Student: The target is a bacterial transferase: MKKVLTYGTFDLLHHGHINLLKRAKALGDYLTVAVSTDEFNLGKGKVCTYPYEERAQILEAIRYVDKVIPESNWEQKIRDVQENDIDVFVIGDDWKGKFDFLKEYCQVVYLPRTEGISTTQIKETLSGQ

The starting minibinder has 73 residues: SLENPTYSELKRAHRELRGATTNARVIELLDEAKELMKLFDRYEAAGDDDGSDPAFDLIQMAVQEGLAIQAAQ

Folding the sequences together gives this model.
Amino acid sequence: MKKVLTYGTFDLLHHGHINLLKRAKALGDYLTVAVSTDEFNLGKGKVCTYPYEERAQILEAIRYVDKVIPESNWEQKIRDVQENDIDVFVIGDDWKGKFDFLKEYCQVVYLPRTEGISTTQIKETLSGQ
Amino acid sequence: SLENPTYSELKRAHRELRGATTNARVIELLDEAKELMKLFDRYEAAGDDDGSDPAFDLIQMAVQEGLAIQAAQ
Repeated sequence: MKKVLTYGTFDLLHHGHINLLKRAKALGDYLTVAVSTDEFNLGKGKVCTYPYEERAQILEAIRYVDKVIPESNWEQKIRDVQENDIDVFVIGDDWKGKFDFLKEYCQVVYLPRTEGISTTQIKETLSGQ
Repeated sequence: SLENPTYSELKRAHRELRGATTNARVIELLDEAKELMKLFDRYEAAGDDDGSDPAFDLIQMAVQEGLAIQAAQ
């Protein structure tokens, strides 16, 4: 069984998120998604539309996602790879090469992003009311 | 120590370390972190979590490595 890990906030899901999850799942048999906690996001200066528990619940309903774990600090990536027996770490290709420190522990794959949609577009539509 | 720092705390640590260090590797890490902070700010202004989240992680890694090197001197 080939296990895949990817990270994100996954607030206000859109087809770009779904494309990433589908492509990540296709690299293996079991997809774990690490989802940022509300406390971790507050440290970055962001407040999500949905709290962590709801974001995790929504992701768990997506057919490509097999497991959800929390992301609560910046250090946990190596631990998550090791503790979840991850074979493939996946991230957007804007960061090509920047996560190669994980190659000691697993395969690292950089995937292109879906252009033309963002959480900002969704938020602008809602706040235009 | 900076366990789970906020972005504001990382910016302050970066500034203080940059003013205190003469170590060439620490300076290189802080220059990298500064470029990443510019990217983070742009992604945050655009509401692009797919960009801002990895930028934040990389900023933390660079500043924390710089702090560790400086403390070992």

Where do they meet?

Tutor: Mostly along binder helix 3. Its Pro54, Ala55 and Leu58 gather around target Trp95, while its Gln60, Met61 and Gln64 meet target Trp74. Acidic binder residues pair with target Lys44, Lys46, Lys77 and Arg113. All structures and outcomes here are computed, not measured. Each design is compared with the best so far, the reference.

Student: What does Pro54→Met/Leu58→Tyr do?

Tutor: It is far inferior by the score. Both original helix 3 residues rest against target Trp95 and Phe99, and the variant has no reliable placement. Crowding is plausible, but this pair cannot separate the swaps.

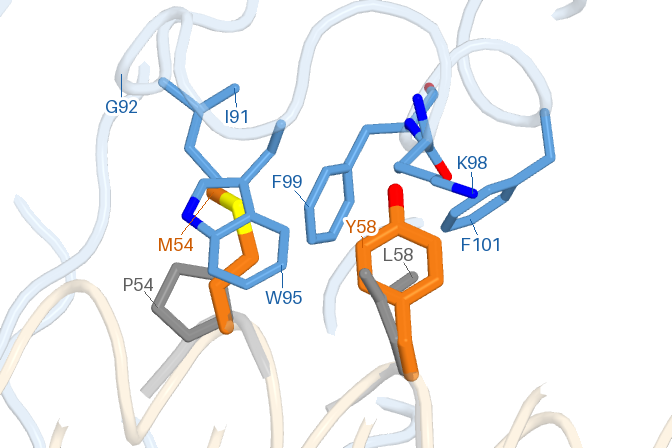
Pro54→Met/Leu58→Tyr overlaid on the reference pose near target Trp95 and Phe99, with old side chains gray, new ones orange and target residues blue. Here and below, any dashes link polar atoms that lie close in one sampled model; the description keeps to bonds found in a majority of the models.

Student: And Ala46→Ser/Leu58→Val?

Tutor: A much weaker binder is expected. Ala46, ending helix 2, hydrogen-bonds through its backbone to target Thr120. Valine may fall short of Leu58's aromatic partners, though the new arrangement is uncertain and either swap could be responsible.

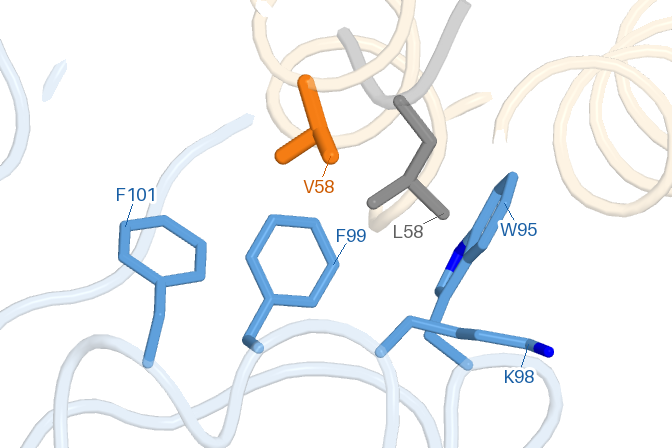
Leu58→Val beside target Trp95, Lys98 and Phe99.

Student: How about Thr6→Gln/Leu36→Met?

Tutor: That is predicted to destabilize the complex. Loop residue 6 still touches target Gly43, and Met36 in helix 2 reaches target Lys98. However, the binder shifts, and its Tyr7 loses a backbone hydrogen bond to Gly43, which may outweigh the gains.

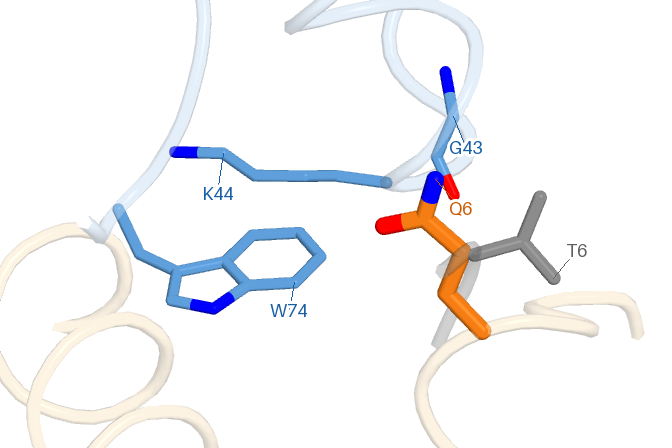
Thr6→Gln near target Gly43 and Lys44.

Student: What about Asp53→Tyr?

Tutor: It is inferior by the score. Asp53 in helix 3 hydrogen-bonds to target Thr9 and forms salt bridges with target Lys44 and Lys46. Tyrosine's contacts are unresolved, but a neutral ring cannot replace that charge pairing.

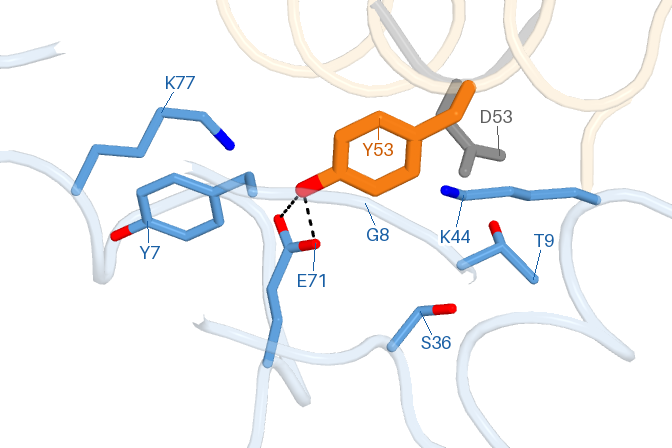
Asp53→Tyr near target Thr9 and Lys44.

Student: And Pro54→Leu alone?

Tutor: We expect a weaker binder, with no dependable docking. Proline nestles among target Ile91, Trp95 and Phe99, where compactness may matter more than added hydrophobic bulk.

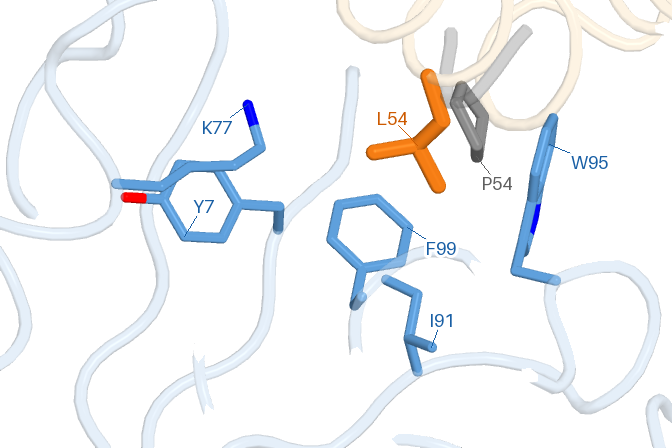
Pro54→Leu among target Ile91, Trp95 and Phe99.

Student: How does Thr6→Ser/Gln60→Trp fare?

Tutor: By the score, it is inferior. Ser6 keeps touching target Gly43, and Trp60 contacts target Glu75 as well as Trp74, but binder Phe56 leaves target Phe40. The larger ring may disturb neighboring packing.

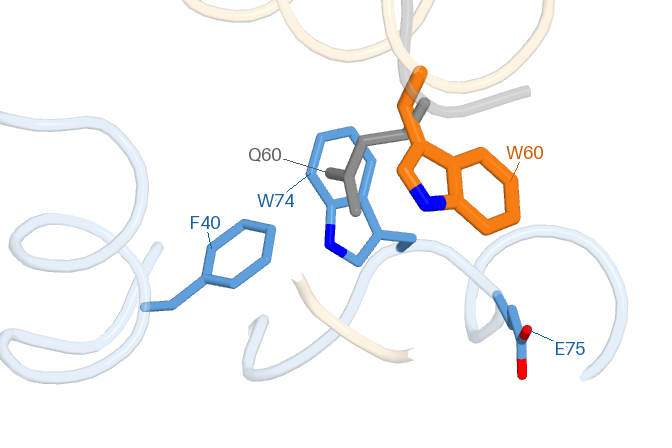
Gln60→Trp beside target Trp74 and Glu75.

Student: What happens with Gly47→Ile/Phe56→Leu?

Tutor: It is predicted to destabilize the complex greatly, leaving no trustworthy pose. Gly47's loop backbone bonds to target Thr120, while Phe56 lies against target Phe40 and Lys44. A strained turn or lost aromatic packing could each contribute.

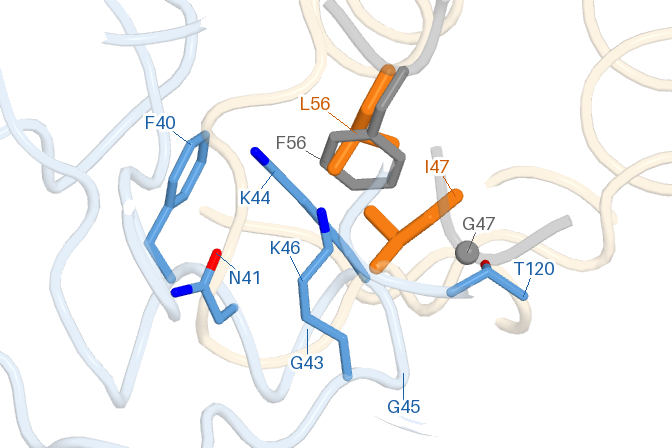
Gly47→Ile/Phe56→Leu overlaid on the reference pose near target Phe40, Lys44 and Thr120.

Student: And Asp57→Ile?

Tutor: It is about level by the score, so the reference stays. Asp57 in helix 3 pairs with target Lys77 but sits near the like-charged target Glu71. Isoleucine instead contacts target Phe40 and Trp74, apparently an even trade.

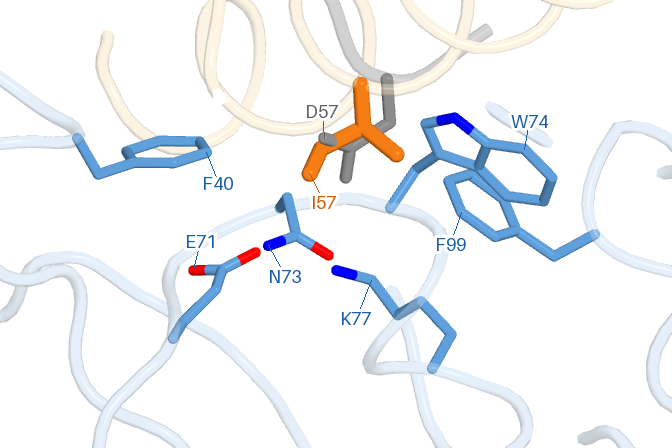
Asp57→Ile among target Phe40, Glu71, Trp74 and Lys77.

Student: What does Leu58→Tyr do by itself?

Tutor: It is expected to be a much weaker binder, and cannot be placed reliably. This swap alone suffices for a large loss, suggesting that leucine's space between target Trp95, Lys98 and Phe99 poorly accommodates a bigger, hydroxyl-bearing ring.

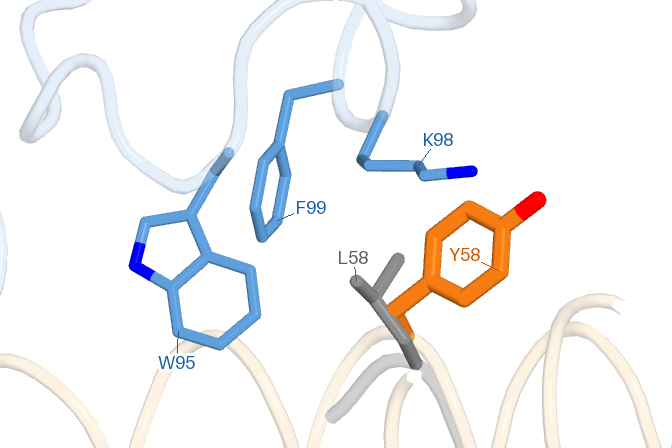
Leu58→Tyr beside target Trp95, Lys98 and Phe99.

Student: How about Asp48→Glu/Ala55→Ser?

Tutor: That design is far inferior by the score. Loop residue Asp48 pairs with target Arg113, and Ala55 touches target Trp95. A longer acid might misalign, or a hydroxyl might suit the ring poorly; no credible pose distinguishes these explanations.

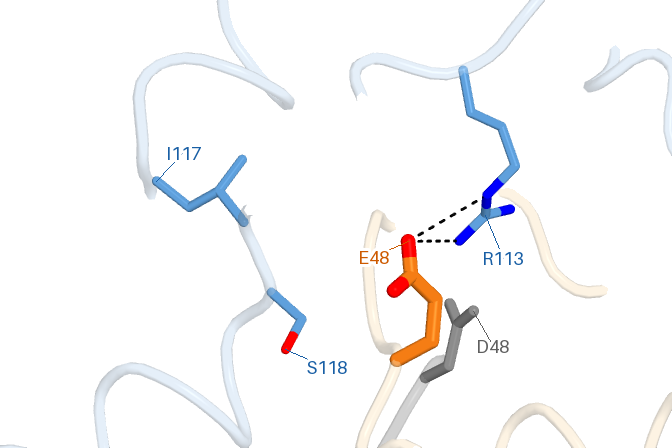
Asp48→Glu near target Arg113.

Student: And Tyr7→Ile?

Tutor: It is far superior by the score and becomes the reference. This helix 1 position keeps its backbone bond to target Gly43 and now also presses against target Lys44. Isoleucine probably fits the lysine's hydrocarbon stem better. Binder Asp57 also gains contact with target Phe99.

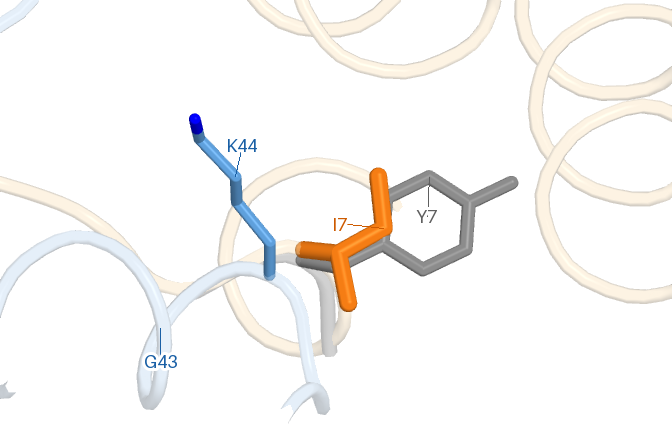
Tyr7→Ile beside target Gly43 and Lys44.

Student: What does Gln60→Ala do?

Tutor: It is predicted to stabilize the complex and is carried forward. Alanine gives up glutamine's hydrogen bond to target Trp74 but still touches the ring, and binder Phe56 now reaches it too. A small side chain may let these aromatics settle together.

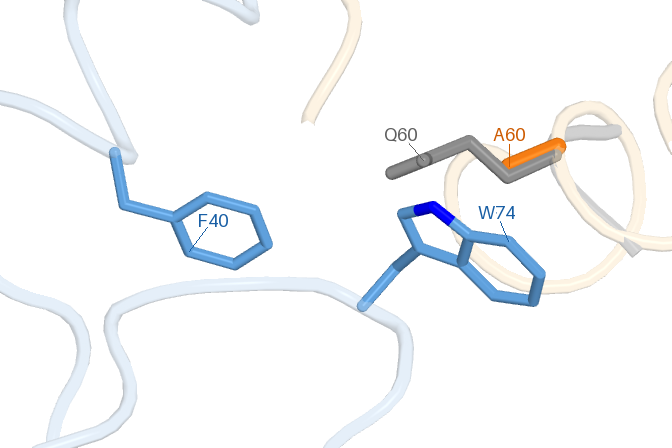
Gln60→Ala near target Phe40 and Trp74.

Student: And Gly51→Ile/Asp57→Arg?

Tutor: A much weaker binder is expected, with its position unresolved. Gly51 in helix 3 only grazes target Trp95 and Arg113. Isoleucine might crowd there, while arginine puts a positive charge where Asp57 pairs with target Lys77.

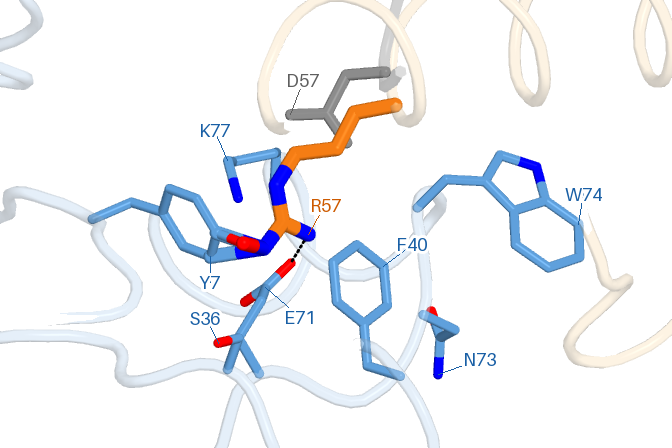
Asp57→Arg near target Glu71 and Lys77.

Student: How does Ile7→Arg/Phe56→Met compare?

Tutor: By the score, it is far inferior. Arg7 keeps isoleucine's contacts, but Met56 loses target Phe40 and Lys44, retaining only Trp74. Binder Met61 and Gln64 also leave that tryptophan. The phenyl ring may organize this patch, although arginine could share the blame.

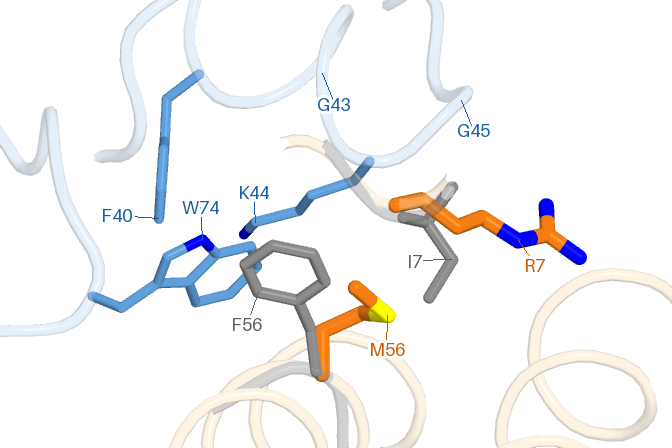
Ile7→Arg/Phe56→Met near target Phe40, Lys44 and Trp74.

Student: What about Glu44→Tyr/Gly51→Tyr?

Tutor: The pair is predicted to destabilize the complex. Tyr44 in helix 2 trades a salt bridge with target Lys46 for packing there and a hydrogen bond to target Gly45. Tyr51 hydrogen-bonds to target Asp94 and Arg113 and touches Trp95, which binder Tyr43 leaves. With such gains, the contacts do not clearly explain the result.

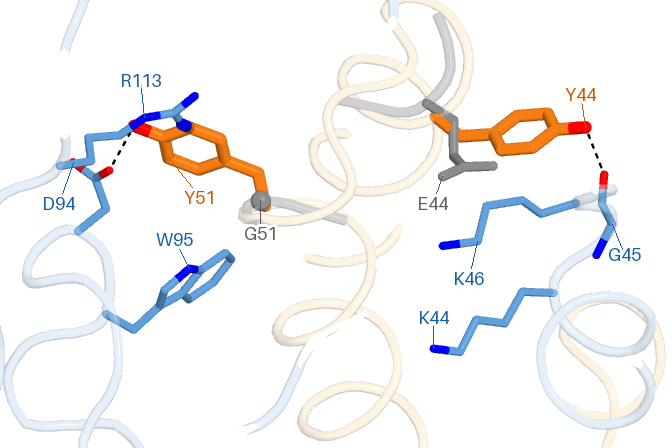
Glu44→Tyr/Gly51→Tyr near target Lys46, Asp94, Trp95 and Arg113.

Student: And Glu44→Met/Asp50→Glu?

Tutor: It is expected to be a stronger binder and becomes the reference. Met44 gives up the salt bridge to lie along target Gly45 and Lys46. In helix 3, Asp50 scarcely reaches the target, whereas Glu50 hydrogen-bonds to target His17, makes a backbone bond to Trp95 and pairs with Arg113. Its extra length plausibly helps, but neither swap is tested alone.

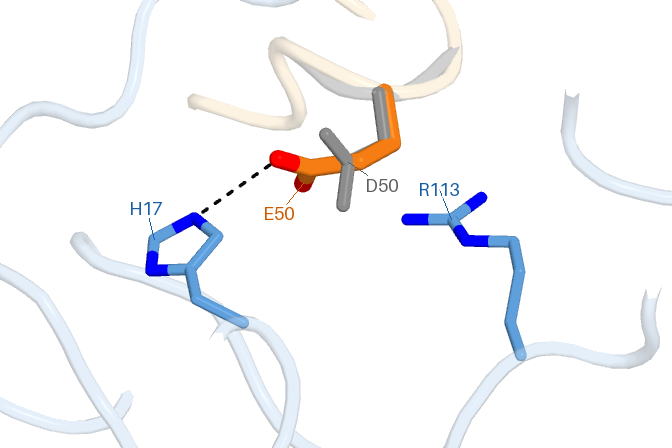
Asp50→Glu beside target His17 and Arg113.

Student: What happens with Asn4→Gly/Phe56→Val?

Tutor: It is predicted to destabilize the complex greatly. Glycine drops loop residue Asn4's hydrogen bond to the backbone of target Ser72. Valine loses target Phe40 and Trp74 and merely brushes Lys44. Both replacements seem too short.

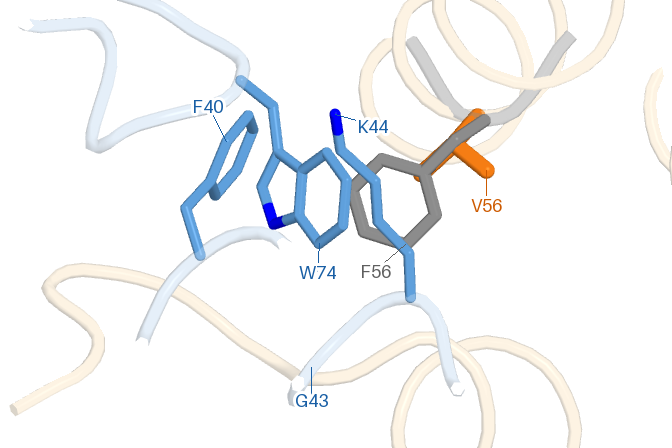
Phe56→Val near target Phe40, Lys44 and Trp74.

Student: And Ala60→Ser?

Tutor: The score is essentially unchanged, so alanine stays. Serine also touches target Trp74, suggesting that size matters more than polarity here.

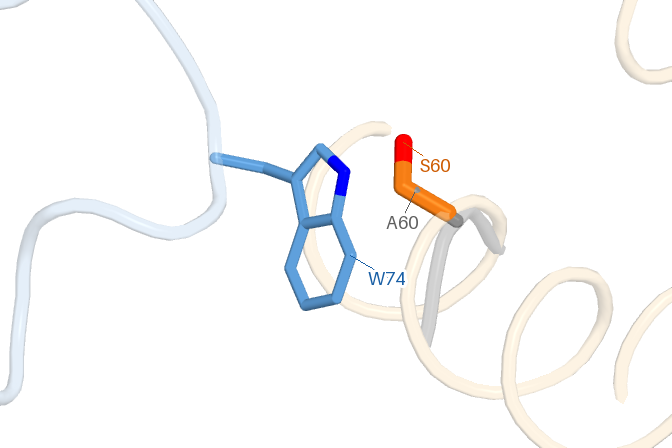
Ala60→Ser beside target Trp74.

Student: Which design ranks highest overall?

Tutor: Tyr7→Ile/Glu44→Met/Asp50→Glu/Gln60→Ala, which is far superior to the start by the score and has a confidently predicted interface: SLENPTISELKRAHRELRGATTNARVIELLDEAKELMKLFDRYMAAGDDEGSDPAFDLIAMAVQEGLAIQAAQ

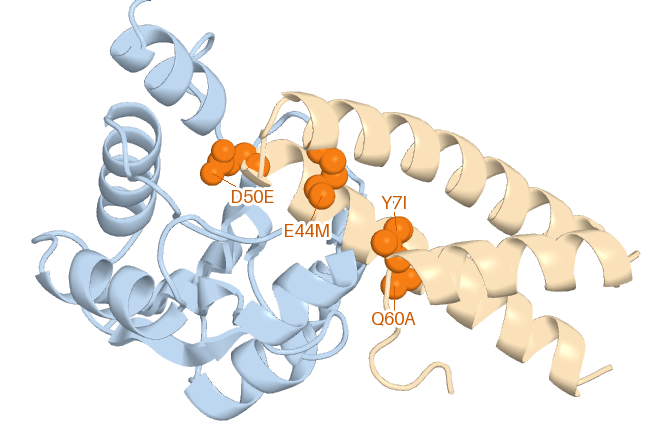
The final complex, with target pale blue, binder pale orange and side chains differing from the start as orange spheres.

Student: What does this target want from a binder?

Tutor: The predictions favor a closely fitted helix 3: compact Pro54 and aliphatic Leu58 against target Trp95 and Phe99, aromatic Phe56 among target Phe40, Lys44 and Trp74, and a small residue at binder position 60. They also favor Ile7 against target Lys44, Met44 together with Glu50, and acids, notably Asp53, facing the target's positive side chains. Binder position 57 tolerates aspartate or isoleucine. They argue against added bulk at binder positions 54 and 58 and replacing Asp53 with a neutral ring. From paired swaps only, they also disfavor enlarging Gly51 or removing Phe56's ring.